Side-chain swaps in a nanobody designed against an HNH domain-containing protein

The target was an HNH domain-containing protein, or possibly one domain of it: MTFRNKKLLDIARGQACVMCGNQDDTVVAAHSNLLEHGKGRGLKAHDGMHAWLCYVCHTEYDQGNKMDKAERREYILTAICKTYMELWNKELIGVK

The starting nanobody binder, numbered sequentially along its chain, was: QVQLVESGGGLVQAEGSLRLSCLVSGDVYRVFGMGWYRQAPGKQREFVARIIFKKRINYADSVRGRFTISKDNSKKTLYLQMGSLQPEDTAVYYCRLVGLIDYWGQGTQVTVSS

Structure prediction before any mutation:
Amino acid sequence: MTFRNKKLLDIARGQACVMCGNQDDTVVAAHSNLLEHGKGRGLKAHDGMHAWLCYVCHTEYDQGNKMDKAERREYILTAICKTYMELWNKELIGVK
Amino acid sequence: QVQLVESGGGLVQAEGSLRLSCLVSGDVYRVFGMGWYRQAPGKQREFVARIIFKKRINYADSVRGRFTISKDNSKKTLYLQMGSLQPEDTAVYYCRLVGLIDYWGQGTQVTVSS
């Protein structure tokens, strides 16, 4: 049911943060916190619903008091779309 | 077409101040913020400061306390007030609109002499 792919998440290491462009050792595959992306109690969203975020940008997203719900949604959706485009442009994913 | 035009760069002595401006023209689409980036010779472009959504502001650690970002929506202008400038702040400074579509300016040179 929940999509999991460790190789996809591991690709984030060494990549640039899609929200700020920093390419440092803090960039990780940050999962969406949206329920429609498969997030549940104790369950991370689908691995496809992730973004390459550095520590600063990831913390900005995760901190509950800094954004309202609509802002958090726009932030993570934008970041996911940018990450998808980067994966595709770098030929790191493809269609069989 | 959307254009971002930076101005206010130049040569300044260490501990000096500069104010950068970025004039936004055209009808921008699907952006939620604006920010400043910089690139020193031989280095990757790095984040400096941004304003997103309802004036939520972020700074890079290297500039926090010295730089202040602000905007004037009536003039469609983003500002970066740079104080306590050091030679390490020497770079081309770029204005960016933050959102799904990336809009970048041409850059303005800031040079800080010791």

All structures, and all verdicts on whether a swap helped, harmed or preserved binding, came from computation rather than measurement.

The first trial made the swap Arg56→Ile in CDR2 of the binder, where the arginine lay against target Lys66. The interaction with the target was predicted to benefit. Ile56 touched both Lys66 and Met67 of the target, and binder Lys55 gained a salt bridge to target Glu71. Replacing a positive side chain beside a lysine with a hydrophobic one probably eased repulsion while adding nonpolar contact. This variant became the parent sequence, the basis for further swaps and comparisons.

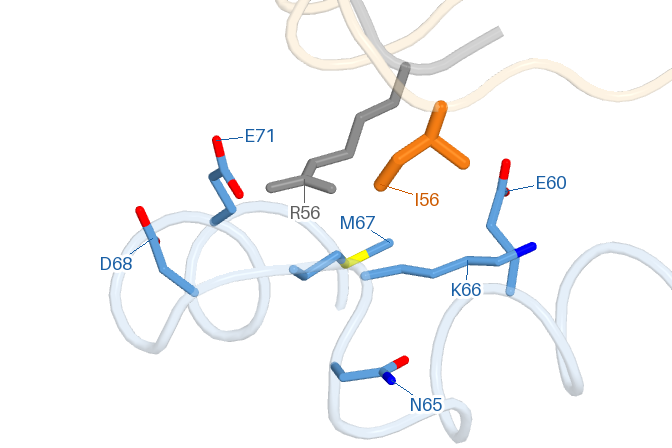
Arg56→Ile near target Lys66, Met67 and Glu71, with the old side chain gray, the new one orange and target residues blue. In every panel, a dashed line is a polar contact in that particular model; the text goes by what most predictions agree on, which may be fewer bonds.

The next trial combined Phe53→Leu/Lys55→Asp/Gly99→Ser. In CDR2, Phe53 touched target Met67, Glu71, Glu74 and Tyr75, while Lys55 paired with Glu71. In CDR3, the Gly99 backbone hydrogen-bonded to target Lys82. The swaps were expected to strengthen the complex, and all three were kept.

The binder shifted, bringing Leu53 against target Val56, Cys57, Glu60 and Tyr75. Asp55 paired with target Lys66, and Ser99 preserved the backbone bond. Binder Arg50 lost its salt bridge to target Glu60 and moved its hydrogen bond from the backbone of Met19 to that of Cys20, while binder Ile52 left Tyr75 for Cys20. The leucine's fit and the new charge pair may both have helped, but neither was tested alone.

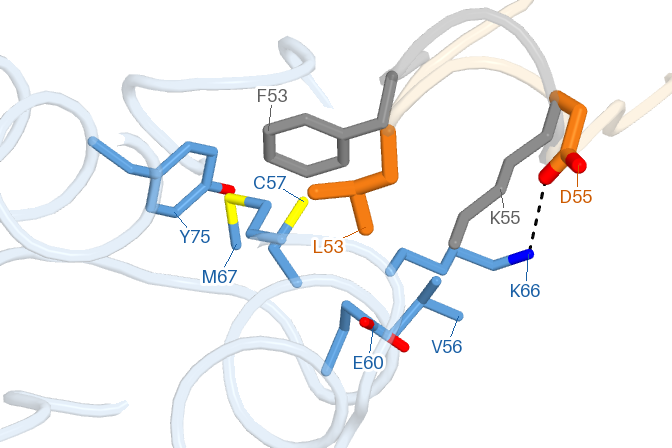
Phe53→Leu/Lys55→Asp near target Val56, Cys57, Glu60, Lys66 and Tyr75, with the old binder laid onto the new pose.

Lys54→Gly/Asp102→Ser altered two charged binder residues. Lys54 in CDR2 hydrogen-bonded to the backbone of target Lys66 and paired with Glu71, and Asp102 in CDR3 paired with target Lys82. The predicted affinity fell far below that of the parent sequence, and the variant could not be placed reliably on the target. Removing two salt bridges at once was a likely cause, though their shares were unknown.

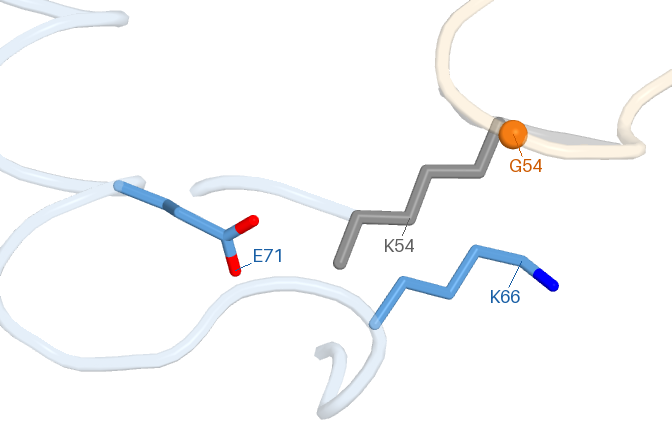
Lys54→Gly with target Lys66 and Glu71, the variant laid onto the earlier design's pose.

Leu53→Gly removed the binder side chain that rested among target Val56, Cys57, Glu60 and Tyr75. The modelled interaction suffered severely, and no dependable binding orientation emerged. Glycine presumably left this largely nonpolar patch uncovered and may also have loosened CDR2.

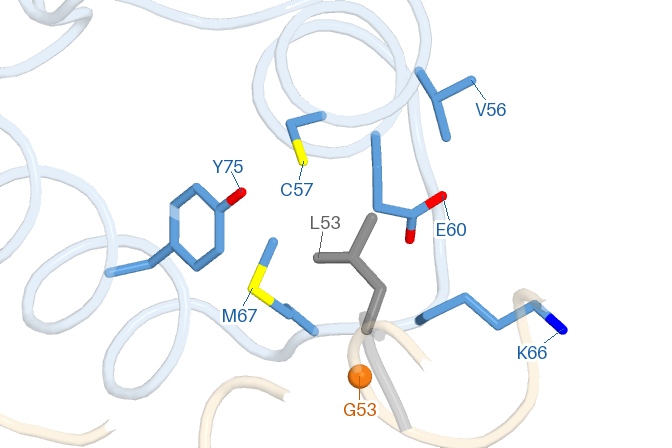
Leu53→Gly with target Val56, Cys57, Glu60 and Tyr75.

Tyr29→Phe took the hydroxyl from a CDR1 residue that only grazed target Glu74. The swap was expected to leave the complex about as stable as before. Phe29 rested more fully against Glu74, but neither that contact nor the hydroxyl seemed to matter much at this stage. The parent sequence kept its tyrosine.

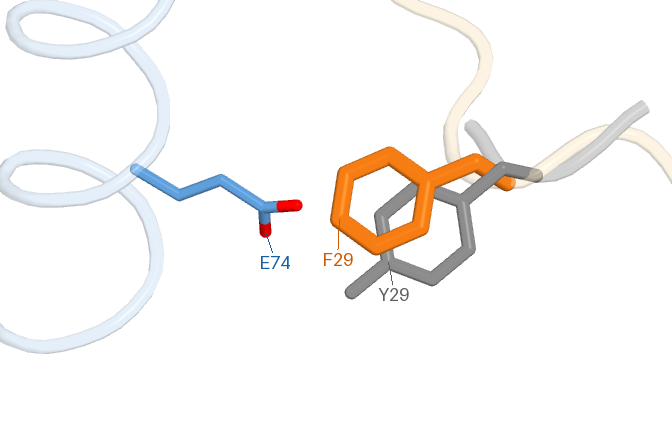
Tyr29→Phe beside target Glu74.

Lys54→Gln returned to the binder lysine that engaged the backbone of target Lys66 and the carboxylate of Glu71. The affinity conferred by the swap was predicted to trail that of the parent sequence. Gln54 made no lasting contact with the target. Glutamine can donate hydrogen bonds but is shorter and uncharged, so this result, like the earlier one involving glycine, suggested that the lysine's reach and charge were useful.

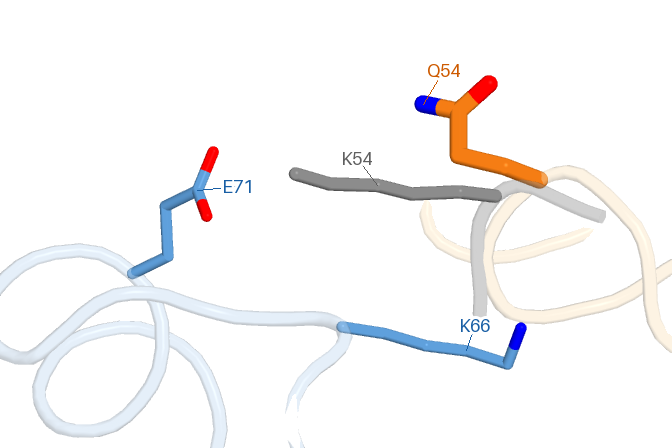
Lys54→Gln near target Lys66 and Glu71.

Phe32→Asn replaced a CDR1 ring that lay against target Met19, Glu74, Tyr75 and Thr78. The interaction was predicted to suffer. Asn32 held none of these contacts steadily, probably because a small polar amide could not span the gap between the methionine's loop and the helix carrying the other three residues. Phe32 stayed.

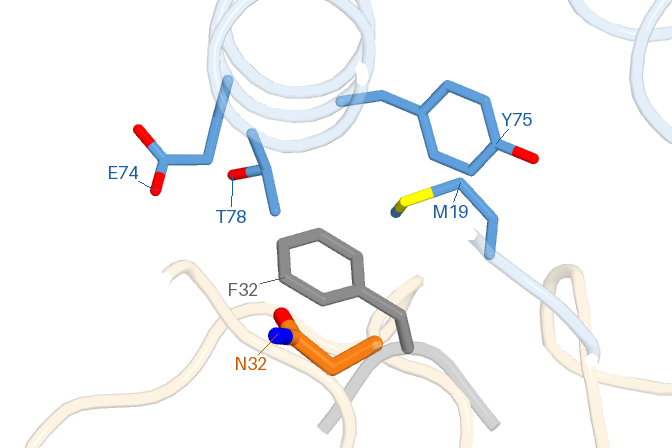
Phe32→Asn with target Met19, Glu74, Tyr75 and Thr78.

Val98→Ile lengthened a CDR3 side chain that touched target Met19. This swap was expected to strengthen the complex. Ile98 reached both Met19 and Cys20 of the target, although binder Arg50 gave up its side-chain packing against Cys20. The extra carbon probably improved the fit to this sulfur-containing, hydrophobic stretch of loop. Ile98 joined the parent sequence.

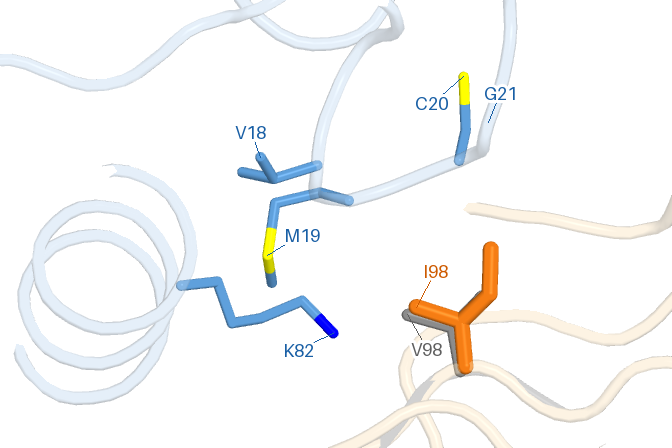
Val98→Ile beside the target loop from Val18 to Gly21, with Lys82.

Ile101→Asn changed a CDR3 residue that made only slight contact with target Lys82. The computed affinity was lower than that of the parent sequence. Asn101 brushed Lys82 just as lightly, and binder Arg50 regained its packing against target Cys20, so the contacts did not explain the loss. Isoleucine, which may have supported the shape of CDR3, was retained.

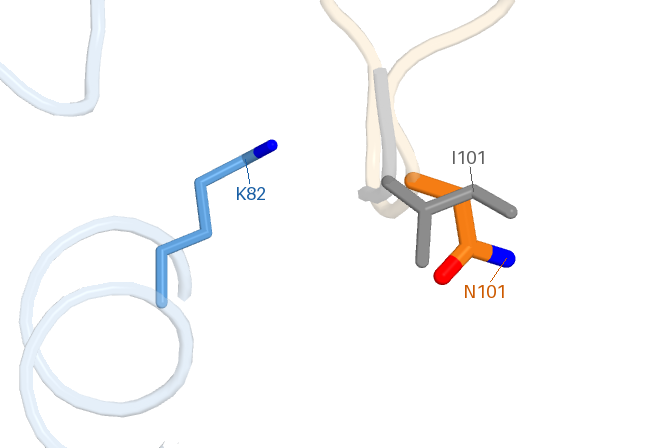
Ile101→Asn near target Lys82.

Arg50→Trp/Lys54→Tyr/Ile98→Trp introduced three aromatic side chains into the binder. Arg50 in CDR2 hydrogen-bonded to the backbone of target Cys20 and touched Asn22. Lys54 engaged target Lys66 and Glu71, and Ile98 covered Met19 and Cys20. The predicted interaction deteriorated sharply, leaving the binder's position uncertain. Lost polar contacts and crowding by the rings were both plausible causes, and no single swap could be blamed.

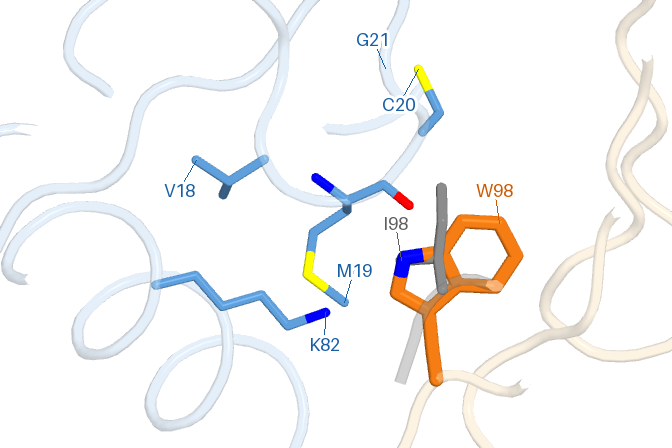
Ile98→Trp beside the target loop from Val18 to Gly21, with Lys82.

Phe32→Tyr added a hydroxyl to the binder ring, which now touched target Met19, Tyr75 and Thr78. The complex was expected to be essentially unchanged in strength. Tyr32 kept all three contacts and hydrogen-bonded to Thr78. Binder Tyr29 settled against target Glu74, while binder Leu53 lost touch with target Val56. Taken with the asparagine result, this suggested that the ring supplied most of the benefit, a new hydrogen bond perhaps only replacing one to water. The swap was not adopted.

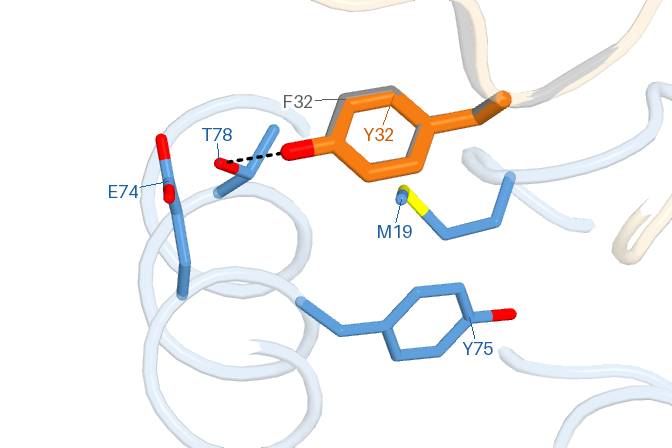
Phe32→Tyr with target Met19, Glu74, Tyr75 and Thr78.

Ser99→Leu enlarged the CDR3 residue whose backbone bonded to target Lys82. Its predicted affinity trailed that of the parent sequence. The backbone bond survived, and the leucine found no additional partner. Elsewhere, binder Arg30 paired with target Glu71, binder Phe32 reached Glu74, and binder Arg50 traded packing against Asn22 for Cys20. These changes offered no clear explanation, though an exposed hydrophobic side chain may have been unfavorable.

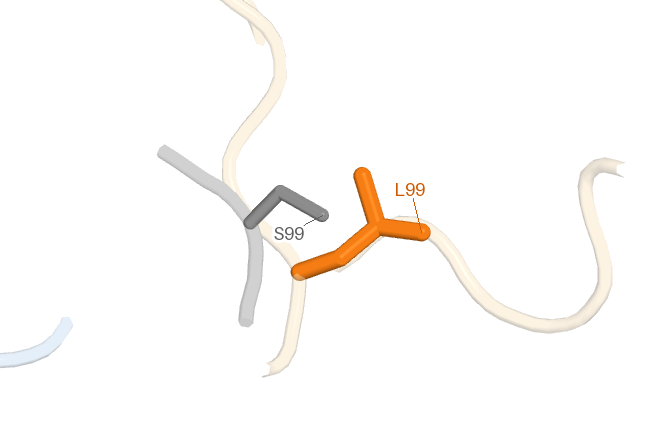
Ser99→Leu, with no target residue close enough to be drawn.

Tyr29→Leu/Phe32→Asp replaced two CDR1 rings, the first skimming target Glu74 and the second covering Met19, Tyr75 and Thr78. The modelled interaction suffered greatly. Leu29 had no stable contact, Asp32 touched only Met19, and binder Leu100 lost target Thr78. Binder Arg30 gained a hydrogen bond to the backbone of target Glu74, and binder Arg50 again met Cys20, evidently without compensating. The asparagine trial made the loss of the Phe32 ring a likely contributor, perhaps aggravated by negative charge near Glu74, but the two swaps were not separated.

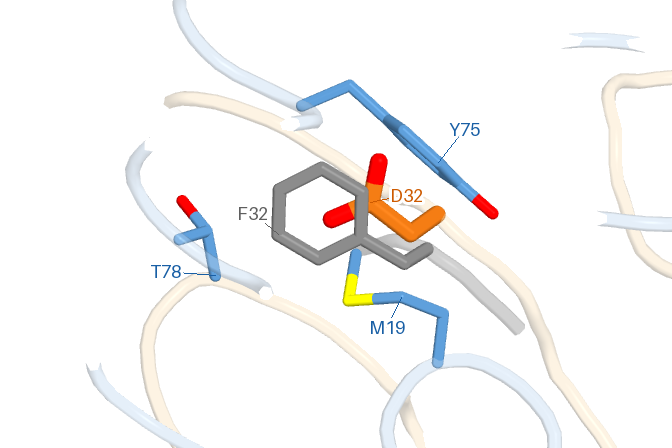
Phe32→Asp with target Met19, Tyr75 and Thr78.

Leu53→Glu/Arg96→Lys changed the binder leucine nestled against target Val56, Cys57, Glu60 and Tyr75, along with a CDR3 arginine in marginal contact with target Gly21. The swaps were expected to weaken the complex greatly, and no trustworthy arrangement of the two proteins was found. A carboxylate on a largely nonpolar patch, beside another glutamate, seemed the likelier problem, although a contribution from Lys96 could not be excluded.

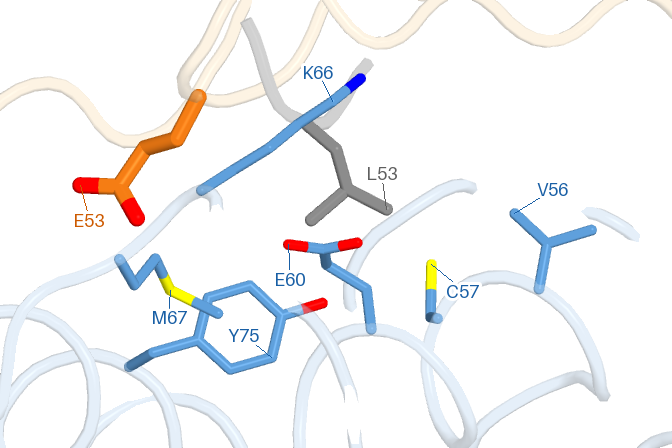
Leu53→Glu with target Val56, Cys57, Glu60 and Tyr75.

Tyr29→Phe/Asp55→Asn involved the binder tyrosine that grazed target Glu74 and the aspartate that paired with target Lys66. The computed affinity was far below that of the parent sequence. Neither new residue maintained a target contact, and binder Leu53 slipped from target Val56. Because Tyr29→Phe had been about neutral in an earlier parent sequence, the loss of the Asp55 salt bridge was the more probable cause. Asparagine has nearly the same shape but lacks the charge.

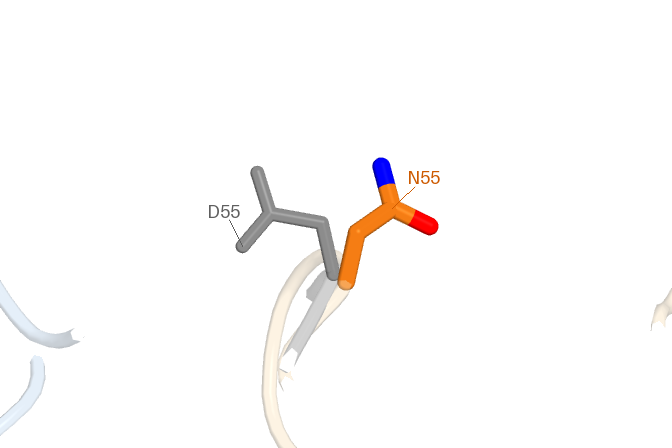
Asp55→Asn, with the old binder laid onto the new pose and no target residue close enough to be drawn.

Leu53→Pro again replaced the binder's contact with target Val56, Cys57, Glu60 and Tyr75. The interaction was predicted to suffer severely, and the variant had no well-defined position on the target. Proline is nonpolar, but it reaches less far than leucine and restricts the backbone. Together with the glycine and glutamate variants, it suggested a need for a projecting hydrophobic side chain here.

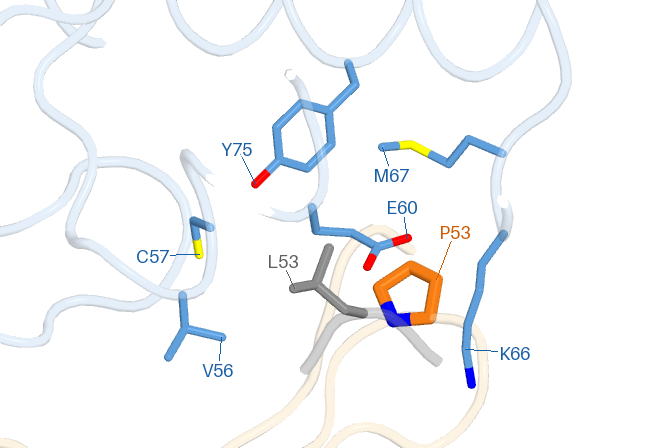
Leu53→Pro with target Val56, Cys57, Glu60 and Tyr75.

Gly33→Ala/Asn58→Glu changed one residue in CDR1 and one in CDR2, neither of which had a persistent target contact. The pair was expected to strengthen the complex, and both swaps were kept. Ala33 rested against target Cys20, and Glu58 lightly touched target Asn22 and Val56. Binder Arg30 came against target Glu71 and bonded to its backbone, and binder Arg50 packed against Cys20 again. Meanwhile, binder Leu53 lost target Val56 and Cys57, and binder Lys54 lost its bond to the Lys66 backbone. The new methyl group may have filled a small gap, but the gain could be credited only to the pair.

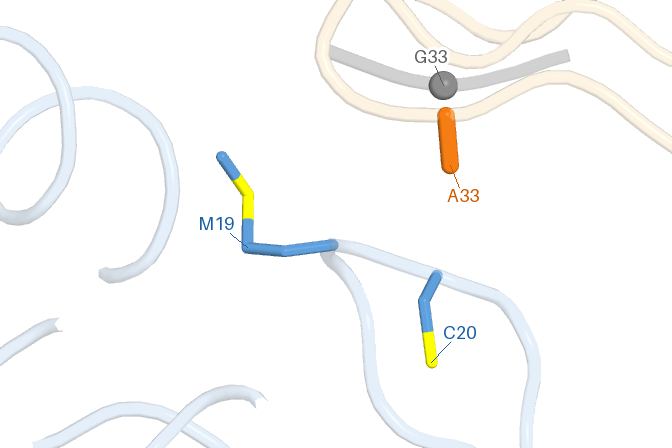
Gly33→Ala beside target Met19 and Cys20.

This variant was the best overall, with a confidently modelled interface and predicted binding far better than that of the starting nanobody. It carried Gly33→Ala/Phe53→Leu/Lys55→Asp/Arg56→Ile/Asn58→Glu/Val98→Ile/Gly99→Ser.

Its sequence was: QVQLVESGGGLVQAEGSLRLSCLVSGDVYRVFAMGWYRQAPGKQREFVARIILKDIIEYADSVRGRFTISKDNSKKTLYLQMGSLQPEDTAVYYCRLISLIDYWGQGTQVTVSS

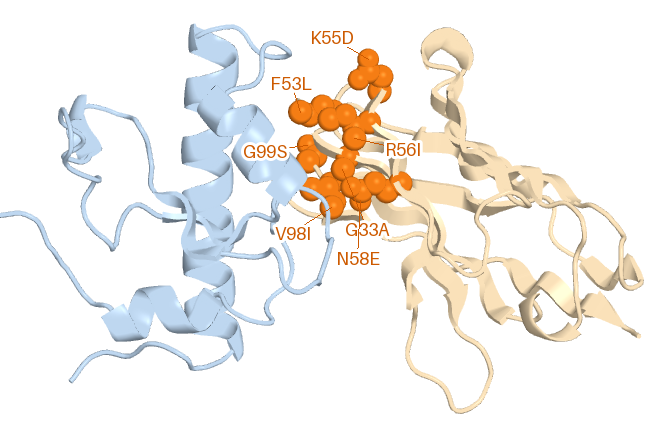
The whole final complex, with the target pale blue, the binder pale orange and the side chains that differ from the start as orange spheres.

The predictions favored close hydrophobic coverage of two target regions. Around target Met19 and Cys20, the binder used Ala33, Ile52 and Ile98, with Arg50 bonding to the Cys20 backbone. An aromatic ring at binder position 32, either phenylalanine or tyrosine, linked Met19 to target Tyr75 and Thr78. In the neighboring region, aliphatic side chains were favored at binder positions 53 and 56. Leu53 finally lay against target Glu60, Met67 and Tyr75, and Ile56 against Val56, Glu60 and Lys66.

Around these patches, the predictions favored complementary charges: binder Asp55 opposite target Lys66, and binder Asp102 opposite Lys82, which also bonded to the Ser99 backbone. Binder Tyr29 and Arg30 engaged the acidic target pair Glu71 and Glu74. Lysine was preferred at binder position 54, although it was not among the main contacts in the final model.

The predictions argued against small polar residues at binder position 32, glycine, proline and probably glutamate at 53, leucine at 99 and asparagine at 101. They also disfavored variants that removed the charges at 54, 55 or 102, or introduced several bulky rings at once.